# Changing an antibody Fv against a fungal redoxin-domain protein

## The starting design and how it sat

The starting design was an antibody Fv modelled against a redoxin domain-containing protein from leotiomyceta. All structures and binding effects here were computed, and none were measured.

Target: MLATRRSAATAIIRASRRAALFHSTRPSFVKVGDGLPDLEVLTENSPGNKVNLAKELKEGKGLIIGSPGAFSPACSAAYVPGFANHPKLTGAGKVFVVSVNDAFVTGAWSKVIDPEQKSGIRFLGDANGEFTKALDLDFDASSIFGNHRSKRYVLVIEDGKVQKTFIEPDNTGLNGKNMRDKAPRIFAKGS

Starting design: VH: EVQLQQPGPVLVKPGASVRMSCKASGYTSPLYWINWVKQSHGKSLEWIGIILHVIIETKYNQKFKGKATLTVDTSSSTAYMELNSLTSEDSAVYYCTRLEVNVKKQEIMVYWGQGTSVTVSS VL: DVVLTQTPLSLPVNIGDQASISCKSTKSLDSSFFGPYLDWYLQKPGQSPQLLIYLISNRASGVPDRFSGSGSGTDFTLKISRVEAEDLGVYYCFQQLGSYTFGSGTKLEIK

Folding the sequences together gives this model.
């Protein structure tokens, strides 16, 4: 569905603009310079195996890849495999895929996307959506999935801080346009 | 290349049930979805429902809830649809369609069966 | 639920003509999950449907470049720059916002 079509559009270079993203009249999304939510709510492979990304990424490089749903055809065909199969993935540090699903669903999805477990990507469930909501990256997907889900996003992390953000627009169509083919290309520039 | 084999025409009586198959052959991906689509003579295509076998997840068009039941037998690469309580309005061609994801190539492939004609006649 | 209405319902053409088929939805397909899922299918006589265009404007593998798709919001268009005999059949648009819906169909046929 979401196709093999991969936009060549490159992420916004915003290092000099970190403070300019704050809006006084509305809550802002996660932005460059933010720390990660210090929450032990994400699960890996089983509900009892909790993961805290603020602790996991306190030091070093990492990527957090948000997905609206495990087993979405678009995420399964292009979005997540684009990272899993990318030759520069090993230089990205620790890589996590997060979706608002239970741990058994995300674990099953991991086995289908990365059956030999060679990419190093860890698939995490945000079963109650708490991590996603703390980033202000959730949206109401009740008509599709029956609950709130994650927007499609990528966060580039270094030493516990957000260095770059790639966030697809919400479902409301801000300014009337969609970013329908703007998958982030975080590897376009050397790291 | 994947091919989807559906049975030939079926004649059934009102009130009966029919179960039709959709068997995949050729090299297939382990990640796939099966949709079922109805086409009445001279009419547009209607989506019936979708099944994902990996986690046994189904979703139905509200019009077909209670009418259609979707299942998959992964050991035989065969999907099934059962239609119950048949009436003349159920006379149609029923297609299965298979969406496959090739994760390594980052490709989506869509395959269609040739359709099964169901005629409900008294 | 989303309804897709296609115009025209019948489009007679000569070989080599341009053809244009419209699909209008009752709800905006902008801002849908992962962007607008608006696809185009062709059903040739006696055959099952085949995918031509996905996500508004992307040609499926093996589809000639004479097919193009465009649009946004509620209005979408499929264009064929030079109709060939193999292009004849019924064209359907298809969307995946909430539920899955096919359009009413447009029959492309020889004058």
């Amino acid at each position: 569905m979401l196709a093999t079509r991969r936009s060549a559009a490159t992420a916004i270079i915003r290092a000099s603009r970190r403070a300019a993203l704050f809006h006084s009249t509305r809550p802002s999304f996660v932005k460059v310079g933010d720390g990660l939510p210090d929450l032990e709510v994400l699960t890996e492979n089983s509900p009892g195996n909790k993961v805290n990304l603020a602790k996991e990424l306190k030091e070093g490089k990492g990527l957090i890849i948000g997905s609206p749903g495990a087993f979405s055809p678009a995420c399964s065909a292009a979005y997540v495999p684009g990272f899993a199969n990318h030759p520069k993935l090993t230089g990205a540090g620790k890589v996590f895929v997060v979706s608002v699903n239970d741990a058994f669903v995300t674990g099953a999805w991991s086995k289908v996307i990365d059956p030999e477990q060679k990419s190093g990507i860890r698939f995490l469930g945000d079963a109650n959506g708490e991590f996603t909501k703390a980033l202000d990256l959730d949206f109401d997907a009740s008509s599709i999935f029956g609950n709130h889900r994650s927007k499609r996003y990528v966060l580039v992390i270094e030493d516990g801080k957000v260095q770059k953000t790639f966030i697809e627009p919400d479902n409301t169509g801000l300014n009337g346009k969609n970013m329908r083919d703007k998958a982030p290309r975080i590897f376009a520039k050397g790291s | 290349e994947v091919q989807l084999q559906q049975p030939g025409p079926v004649l059934v009586k009102p009130g009966a049930s029919v179960r039709m198959s959709c068997k995949a052959s050729g090299y297939t991906s382990p990640l796939y979805w099966i949709n079922w689509v109805k086409q009445s003579h001279g009419k547009s295509l209607e989506w019936i429902g979708i099944i994902l076998h990996v986690i046994i997840e189904t979703k139905y068009n509200q019009k077909f809830k209670g009418k259609a039941t979707l299942t998959v037998d992964t050991s035989s690469s065969t999907a099934y649809m059962e239609l119950n309580s048949l009436t003349s309005e159920d006379s149609a061609v029923y297609y299965c369609t298979r969406l496959e994801v090739n994760v390594k190539k980052q490709e989506i492939m869509v395959y269609w069966g040739q359709g099964t004609s169901v005629t409900v006649s008294s | 639920d989303v309804v897709l209405t296609q115009t025209p319902l019948s489009l007679p053409v000569n070989i080599g003509d341009q053809a244009s088929i419209s699909c209008k939805s009752t709800k905006s397909l902008d801002s849908s999950f992962f962007g607008p899922y608006l696809d185009w299918y062709l059903q040739k006589p006696g055959q099952s449907p085949q995918l031509l265009i996905y996500l508004i404007s992307n040609r499926a593998s093996g589809v000639p470049d004479r097919f193009s798709g465009s649009g946004s919001g509620t209005d979408f268009t499929l264009k064929i720059s030079r109709v060939e005999a193999e292009d004849l059949g019924v064209y359907y648009c298809f969307q995946q916002l909430g539920s899955y819906t096919f359009g009413s169909g447009t029959k492309l046929e020889i004058k």

Numbering is sequential along each chain, rather than following an antibody scheme.

Heavy-chain Leu31, Trp33, Leu52, Val54 and Ile55 surrounded the target's Phe71. CDR-H3 lay along the target's helical residues Ala77, Pro81 and Asn85. Light-chain Phe33 and Phe34 met a neighbouring target surface that included Pro68, Phe139 and Arg152.

## The heavy-chain loops and light-chain rim

The first variant made heavy-chain Ile56Arg and Asn102Asp, at positions with no steady target contact. It was predicted to be a stronger binder and became the working design. Neither new residue held a contact either, but the pose shifted and heavy-chain Val101 gained the target's Ser76. Any benefit was presumably indirect.

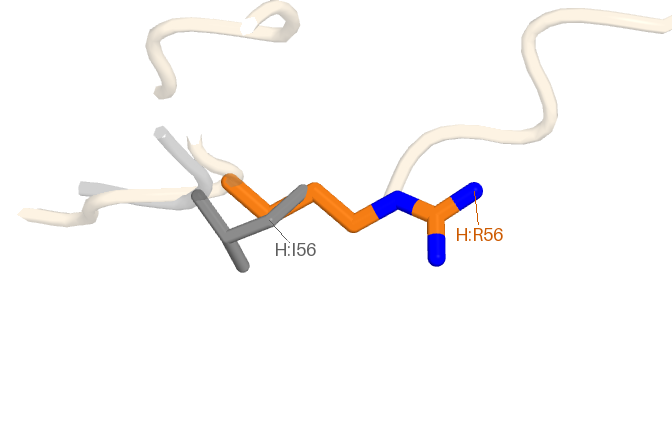
Heavy-chain Ile56Arg, with the old side chain gray and the new one orange; target residues, blue in close-ups, are too distant to appear. Each close-up shows one of several predicted models, with close polar atoms joined by dashes; the text goes by what most predictions agree on, which may be fewer bonds.

Next came heavy-chain Val101Leu and Lys104Tyr with light-chain Phe34Met. Val101 had rested on the target's Ser76 and Ala77, Lys104 had grazed Asn85, and Phe34 had by now settled against Pro68, Phe139 and Phe145. As I read the prediction, this was a large loss for binding. The variant could not be placed reliably. Leucine may have crowded the helix, though no change was isolated.

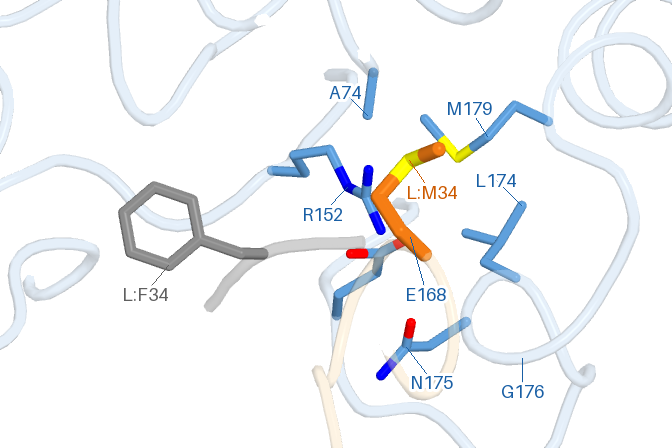
Light-chain Phe34Met, overlaid on the earlier pose, near target Ala74, Arg152 and Met179.

Heavy-chain Gln106Tyr was combined with light-chain Gly35Gln and Gly98Ser. Gln106 had leaned on the target's Pro81, while the glycines had skimmed Arg152 and Ile144 respectively. In the model, this left the binder worse at binding. Tyr106 reached the target's Ala78, Pro81 and Arg180, but in a different pose. Adding side chains at the glycines may have disturbed the light-chain loops.

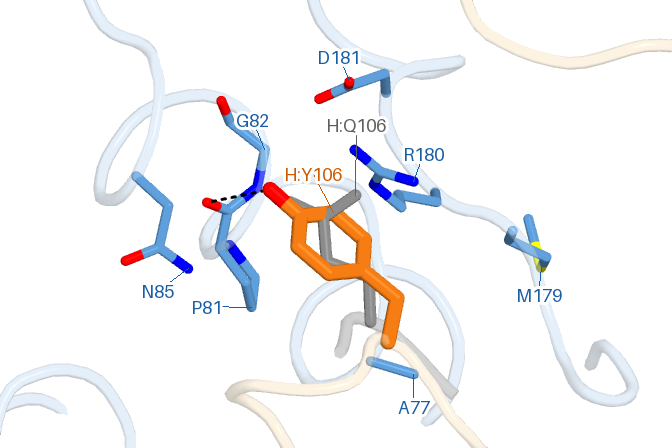
Heavy-chain Gln106Tyr near target Pro81, Asn85 and Arg180.

Another variant joined heavy-chain Leu99Val to light-chain Ser31Lys and Leu55Tyr. Leu99 had brushed the target's Pro73, Ser31 had brushed Asn175, and Leu55 had no stable partner. With these changes introduced, binding was expected to weaken sharply. No trustworthy pose emerged, which such faint original contacts do not explain.

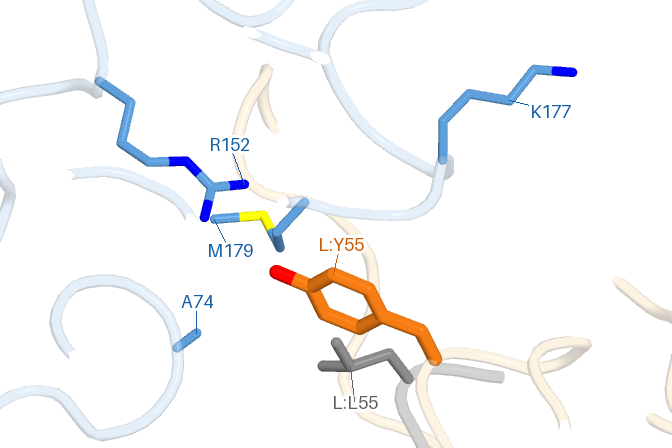
Light-chain Leu55Tyr, overlaid on the earlier pose, near target Arg152, Lys177 and Met179.

Heavy-chain Gln106Tyr and light-chain Phe34Met returned alongside light-chain Leu55Arg. Gln106 had touched the target's Pro81, Phe34 the Pro68, Phe139 and Phe145 patch, and Leu55 nothing steadily. Once so changed, the binder was predicted to bind far more loosely. Its placement was unresolved. Arginine might sit badly near the target's basic residues, but any of the changes could be responsible.

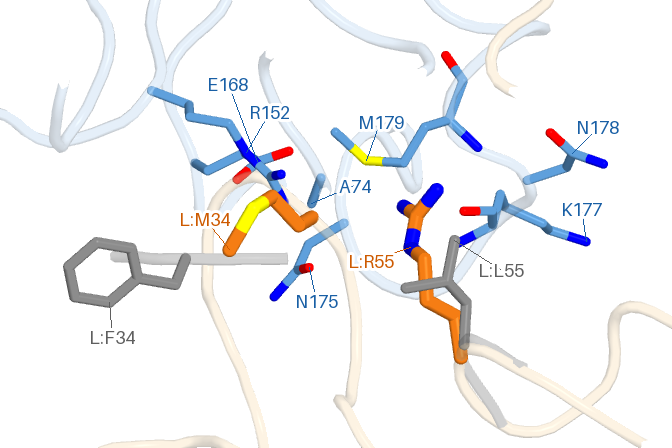
Light-chain Phe34Met and Leu55Arg, overlaid on the earlier pose, near target Arg152, Lys177 and Met179.

Heavy-chain Leu99Phe then came with light-chain Phe34Glu and Leu97Phe. The leucines had grazed the target's Pro73 and Ile144 respectively, and Phe34 had covered its hydrophobic patch. This variant was computed to be about as effective a binder as the working design, which was kept. In a shifted pose, the new rings pressed against Pro73 and Ile144, while Glu34 hydrogen-bonded to the target's Ser72. Those gains perhaps offset leaving the patch.

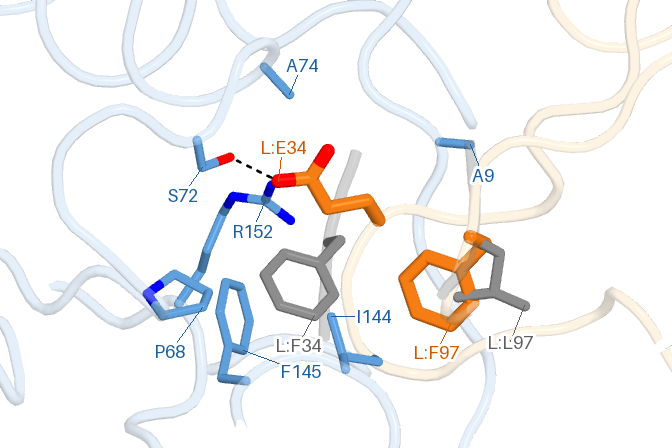
Light-chain Phe34Glu and Leu97Phe near target Ser72, Ile144 and Phe145.

Light-chain Ser32Asn, Tyr54Ser and Gly98Asp followed. Only Gly98 had a contact, a faint one with the target's Ile144. To my eye, the predicted result was a major loss for binding. No dependable pose was found. A charge beside isoleucine, or removal of a framework aromatic, might have been costly.

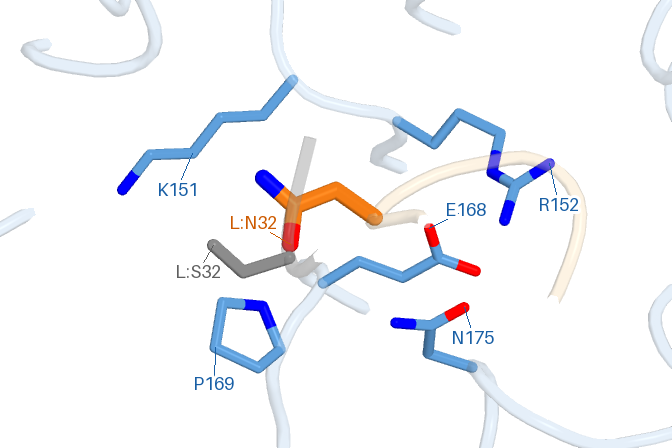
Light-chain Ser32Asn, overlaid on the earlier pose, near target Lys151, Arg152 and Glu168.

## Around the target's Phe71 and Phe139

Heavy-chain Leu31Val and Val54Thr altered residues that both lay against the target's Phe71 and Val112, and light-chain Asn58Ala altered one without a steady contact. In the model, the binder appeared far worse at binding. It had no convincing placement. Shortening one side chain and making another polar plausibly weakened the hydrophobic collar around Phe71.

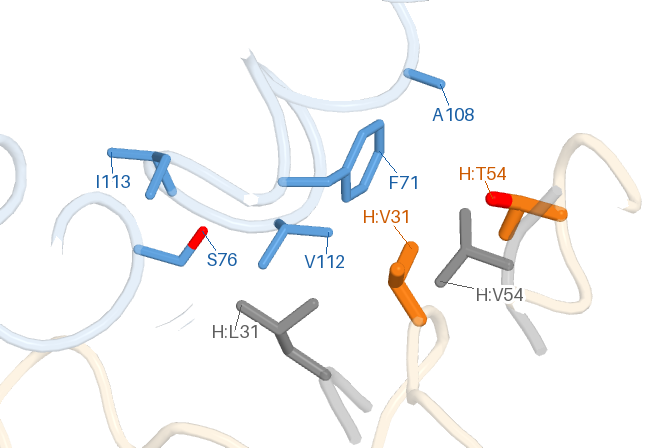
Heavy-chain Leu31Val and Val54Thr near target Phe71 and Val112.

Heavy-chain Leu52Ile was tried with light-chain Asp30Met and Phe33Gly. Leu52 had touched the target's Phe71, Asp30 had no lasting contact, and Phe33 had rested on Phe139 and Lys151. With these introduced, binding was predicted to improve, and this became the working design. Ile52 kept Phe71, Met30 stayed unengaged, and Gly33 only skimmed the surface.

As the pose shifted, heavy-chain Trp33 gained the target's Ser76 and a hydrogen bond to the Phe71 backbone, and light-chain Ser32 met Phe139. Losing the bulky ring may have let the Fv settle, though credit belongs to the whole set.

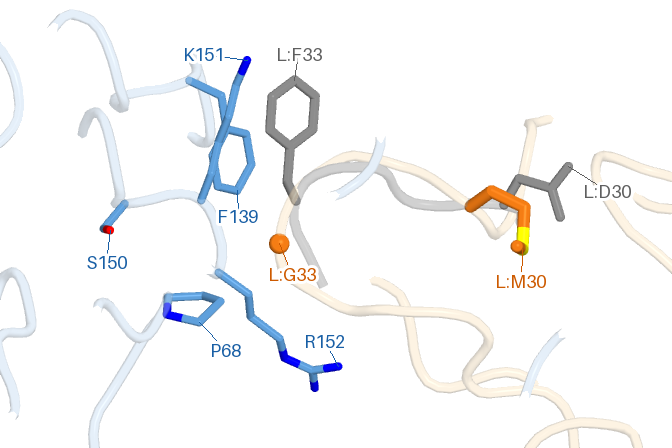
Light-chain Phe33Gly and Asp30Met near target Pro68, Phe139 and Lys151.

## CDR-L1, CDR-H3 and their neighbours

Heavy-chain Val103Leu accompanied light-chain Phe34Asp and Gly35Tyr. Val103 had sat against the target's Pro81 and Ile113, with a backbone hydrogen bond to Asn85. Phe34 had held its patch, and Gly35 had grazed Arg152. Thus changed, the binder was expected to bind more loosely. The pose shifted, Leu103 kept only glancing contacts, and Asp34 retained just Pro68. Tyr35 reached the target's Glu168 and heavy-chain Ile108 gained Pro73, apparently too little compensation.

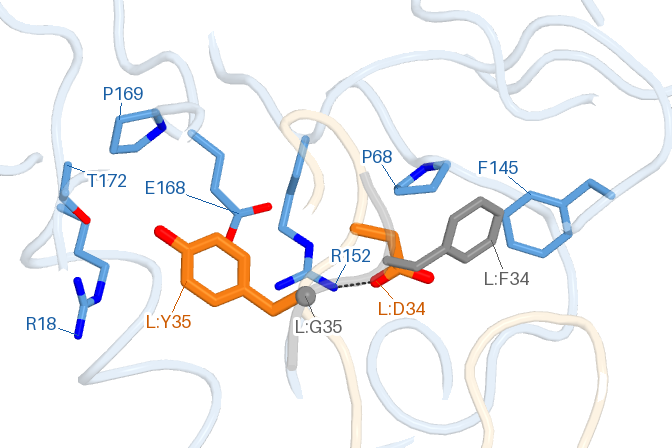
Light-chain Phe34Asp and Gly35Tyr near target Pro68, Phe145 and Glu168, with the old binder overlaid on the new pose.

Heavy-chain Gln106Asn came next, with light-chain Phe34Met and Gly35Asp. Gln106 had touched the target's Pro81 and made a backbone hydrogen bond to Arg180, while Phe34 had covered its patch and Gly35 had skimmed Arg152. The variant was a weaker predicted binder. Asn106 traded Pro81 for a hydrogen bond to the target's Ala77 backbone, and Met34 touched Ile144 and Phe145. Asp35 formed a salt bridge with Arg152 but sat near Glu168, whose repulsion may have undercut it. Light-chain Leu55 gained the target's Met179, while Ser32 lost Phe139.

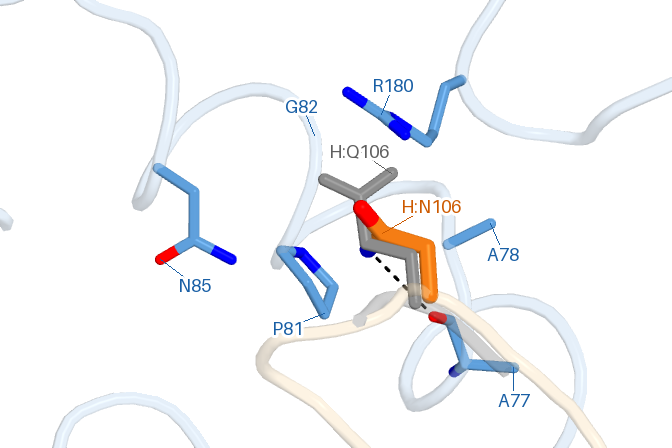
Heavy-chain Gln106Asn near target Ala77, Pro81 and Arg180.

Light-chain Gly33Arg and Tyr54Asn were paired. Gly33 had skimmed the target around Phe139 and Arg152, and Tyr54 had by then hydrogen-bonded to Arg180. The way I see it, this was a modelled loss for binding. The pose shifted and Arg33 made only faint contacts. Both Asn54 and heavy-chain Gln106 lacked the earlier bonds to Arg180, a likely cost.

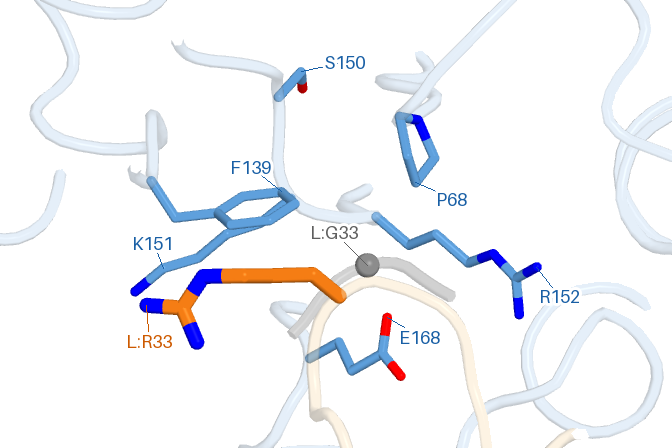
Light-chain Gly33Arg near target Phe139, Lys151 and Arg152.

Heavy-chain Gln106Glu joined light-chain Phe34Met and Tyr37Thr. Gln106 had engaged the target's Pro81 and Arg180, and Phe34 its usual patch. Tyr37 had touched Ala74 and hydrogen-bonded to Arg152. In the model, the binder appeared better at binding, and this became the working design. Glu106 kept both contacts and added a hydrogen bond to the target's Asn85. Met34 covered Pro68, Phe139, Ile144 and Phe145, with a backbone hydrogen bond to Arg152, while Thr37 held no steady contact.

Methionine at light-chain 34 had previously appeared only in poorer variants, so its value probably depended on its neighbours. The smaller Thr37 may have given it room.

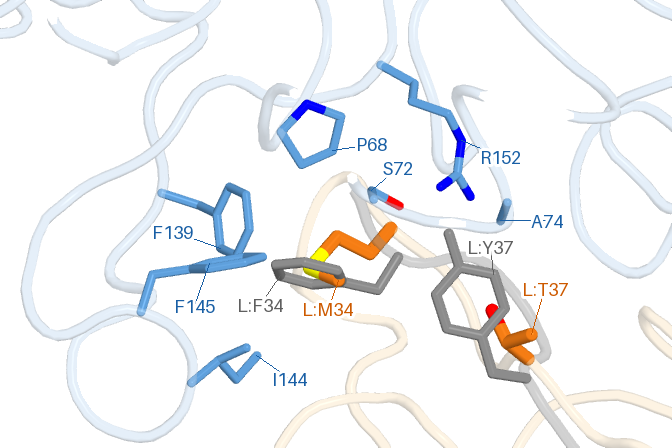
Light-chain Phe34Met and Tyr37Thr near target Pro68, Phe139, Ile144, Phe145 and Arg152.

## CDR-H2 and the light-chain side

Heavy-chain Ile55Met was paired with light-chain Met34Ile. Ile55 had touched the target's Phe71, and Met34 had spanned its widened patch. With both introduced, binding was computed to weaken. Met55 kept Phe71, but Ile34 retained only Pro68 and Phe145 and lost the Arg152 bond. The shorter, branched side chain probably lacked methionine's reach.

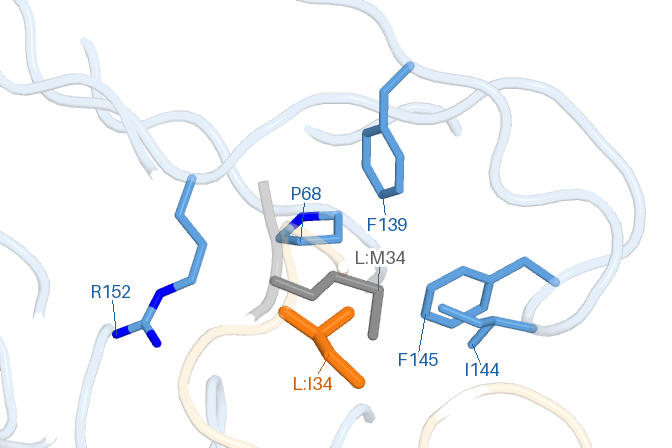
Light-chain Met34Ile near target Pro68, Phe139 and Phe145.

Heavy-chain Ile55Arg and Ile108Val were combined with light-chain Ser32Asn. The isoleucines had rested on the target's Phe71 and Ala77 respectively, and Ser32 had grazed Phe139, Glu168 and Pro169. Once these were made, the binder was predicted to bind much more loosely. In a different pose, Arg55 and Asn32 had no steady partners, and Val108 merely brushed the target's Phe187. A charge in the collar around Phe71 was a plausible cause.

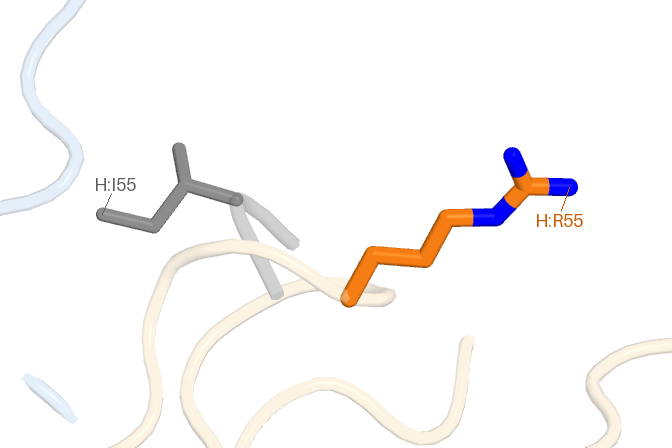
Heavy-chain Ile55Arg, with the old binder overlaid on the new pose and no target residue close enough to draw.

## The whole interface

The best design carried heavy-chain Leu52Ile, Ile56Arg, Asn102Asp and Gln106Glu, plus light-chain Asp30Met, Phe33Gly, Phe34Met and Tyr37Thr. It was predicted to bind far better than the start, with moderate confidence in its interface.

Final design: VH: EVQLQQPGPVLVKPGASVRMSCKASGYTSPLYWINWVKQSHGKSLEWIGIIIHVIRETKYNQKFKGKATLTVDTSSSTAYMELNSLTSEDSAVYYCTRLEVDVKKEEIMVYWGQGTSVTVSS VL: DVVLTQTPLSLPVNIGDQASISCKSTKSLMSSGMGPTLDWYLQKPGQSPQLLIYLISNRASGVPDRFSGSGSGTDFTLKISRVEAEDLGVYYCFQQLGSYTFGSGTKLEIK

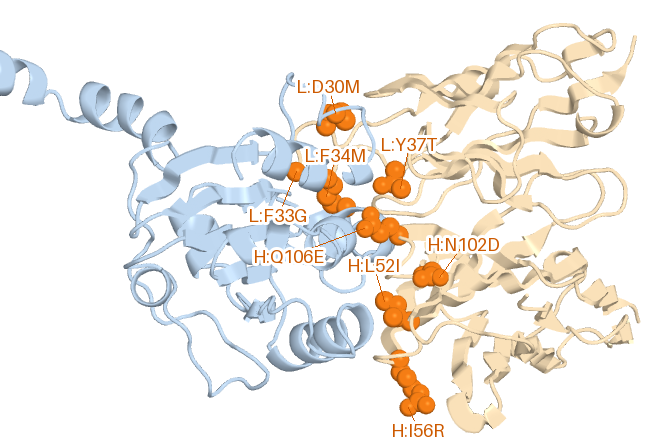
The final complex, with the target pale blue, the binder pale orange and changed side chains as orange spheres.

The predictions favored surrounding the target's Phe71 with hydrophobic residues at heavy-chain 31, 52, 54 and 55, plus Trp33. Along the target's helix, they favored heavy-chain Val101, Val103 and Ile108, with Glu106 reaching Asn85. On the light-chain side, they favored small residues at 33, 35 and 37, flexible methionine at 34 for the hydrophobic patch, and Tyr54 and Asn58 hydrogen-bonding to the target's Arg180.

They disfavored variants with polar or charged residues in the Phe71 collar, leucine at heavy-chain 101 or 103, or replacements for light-chain Gly35 or Tyr54. Since every variant combined changes, these single-position preferences remain inferences.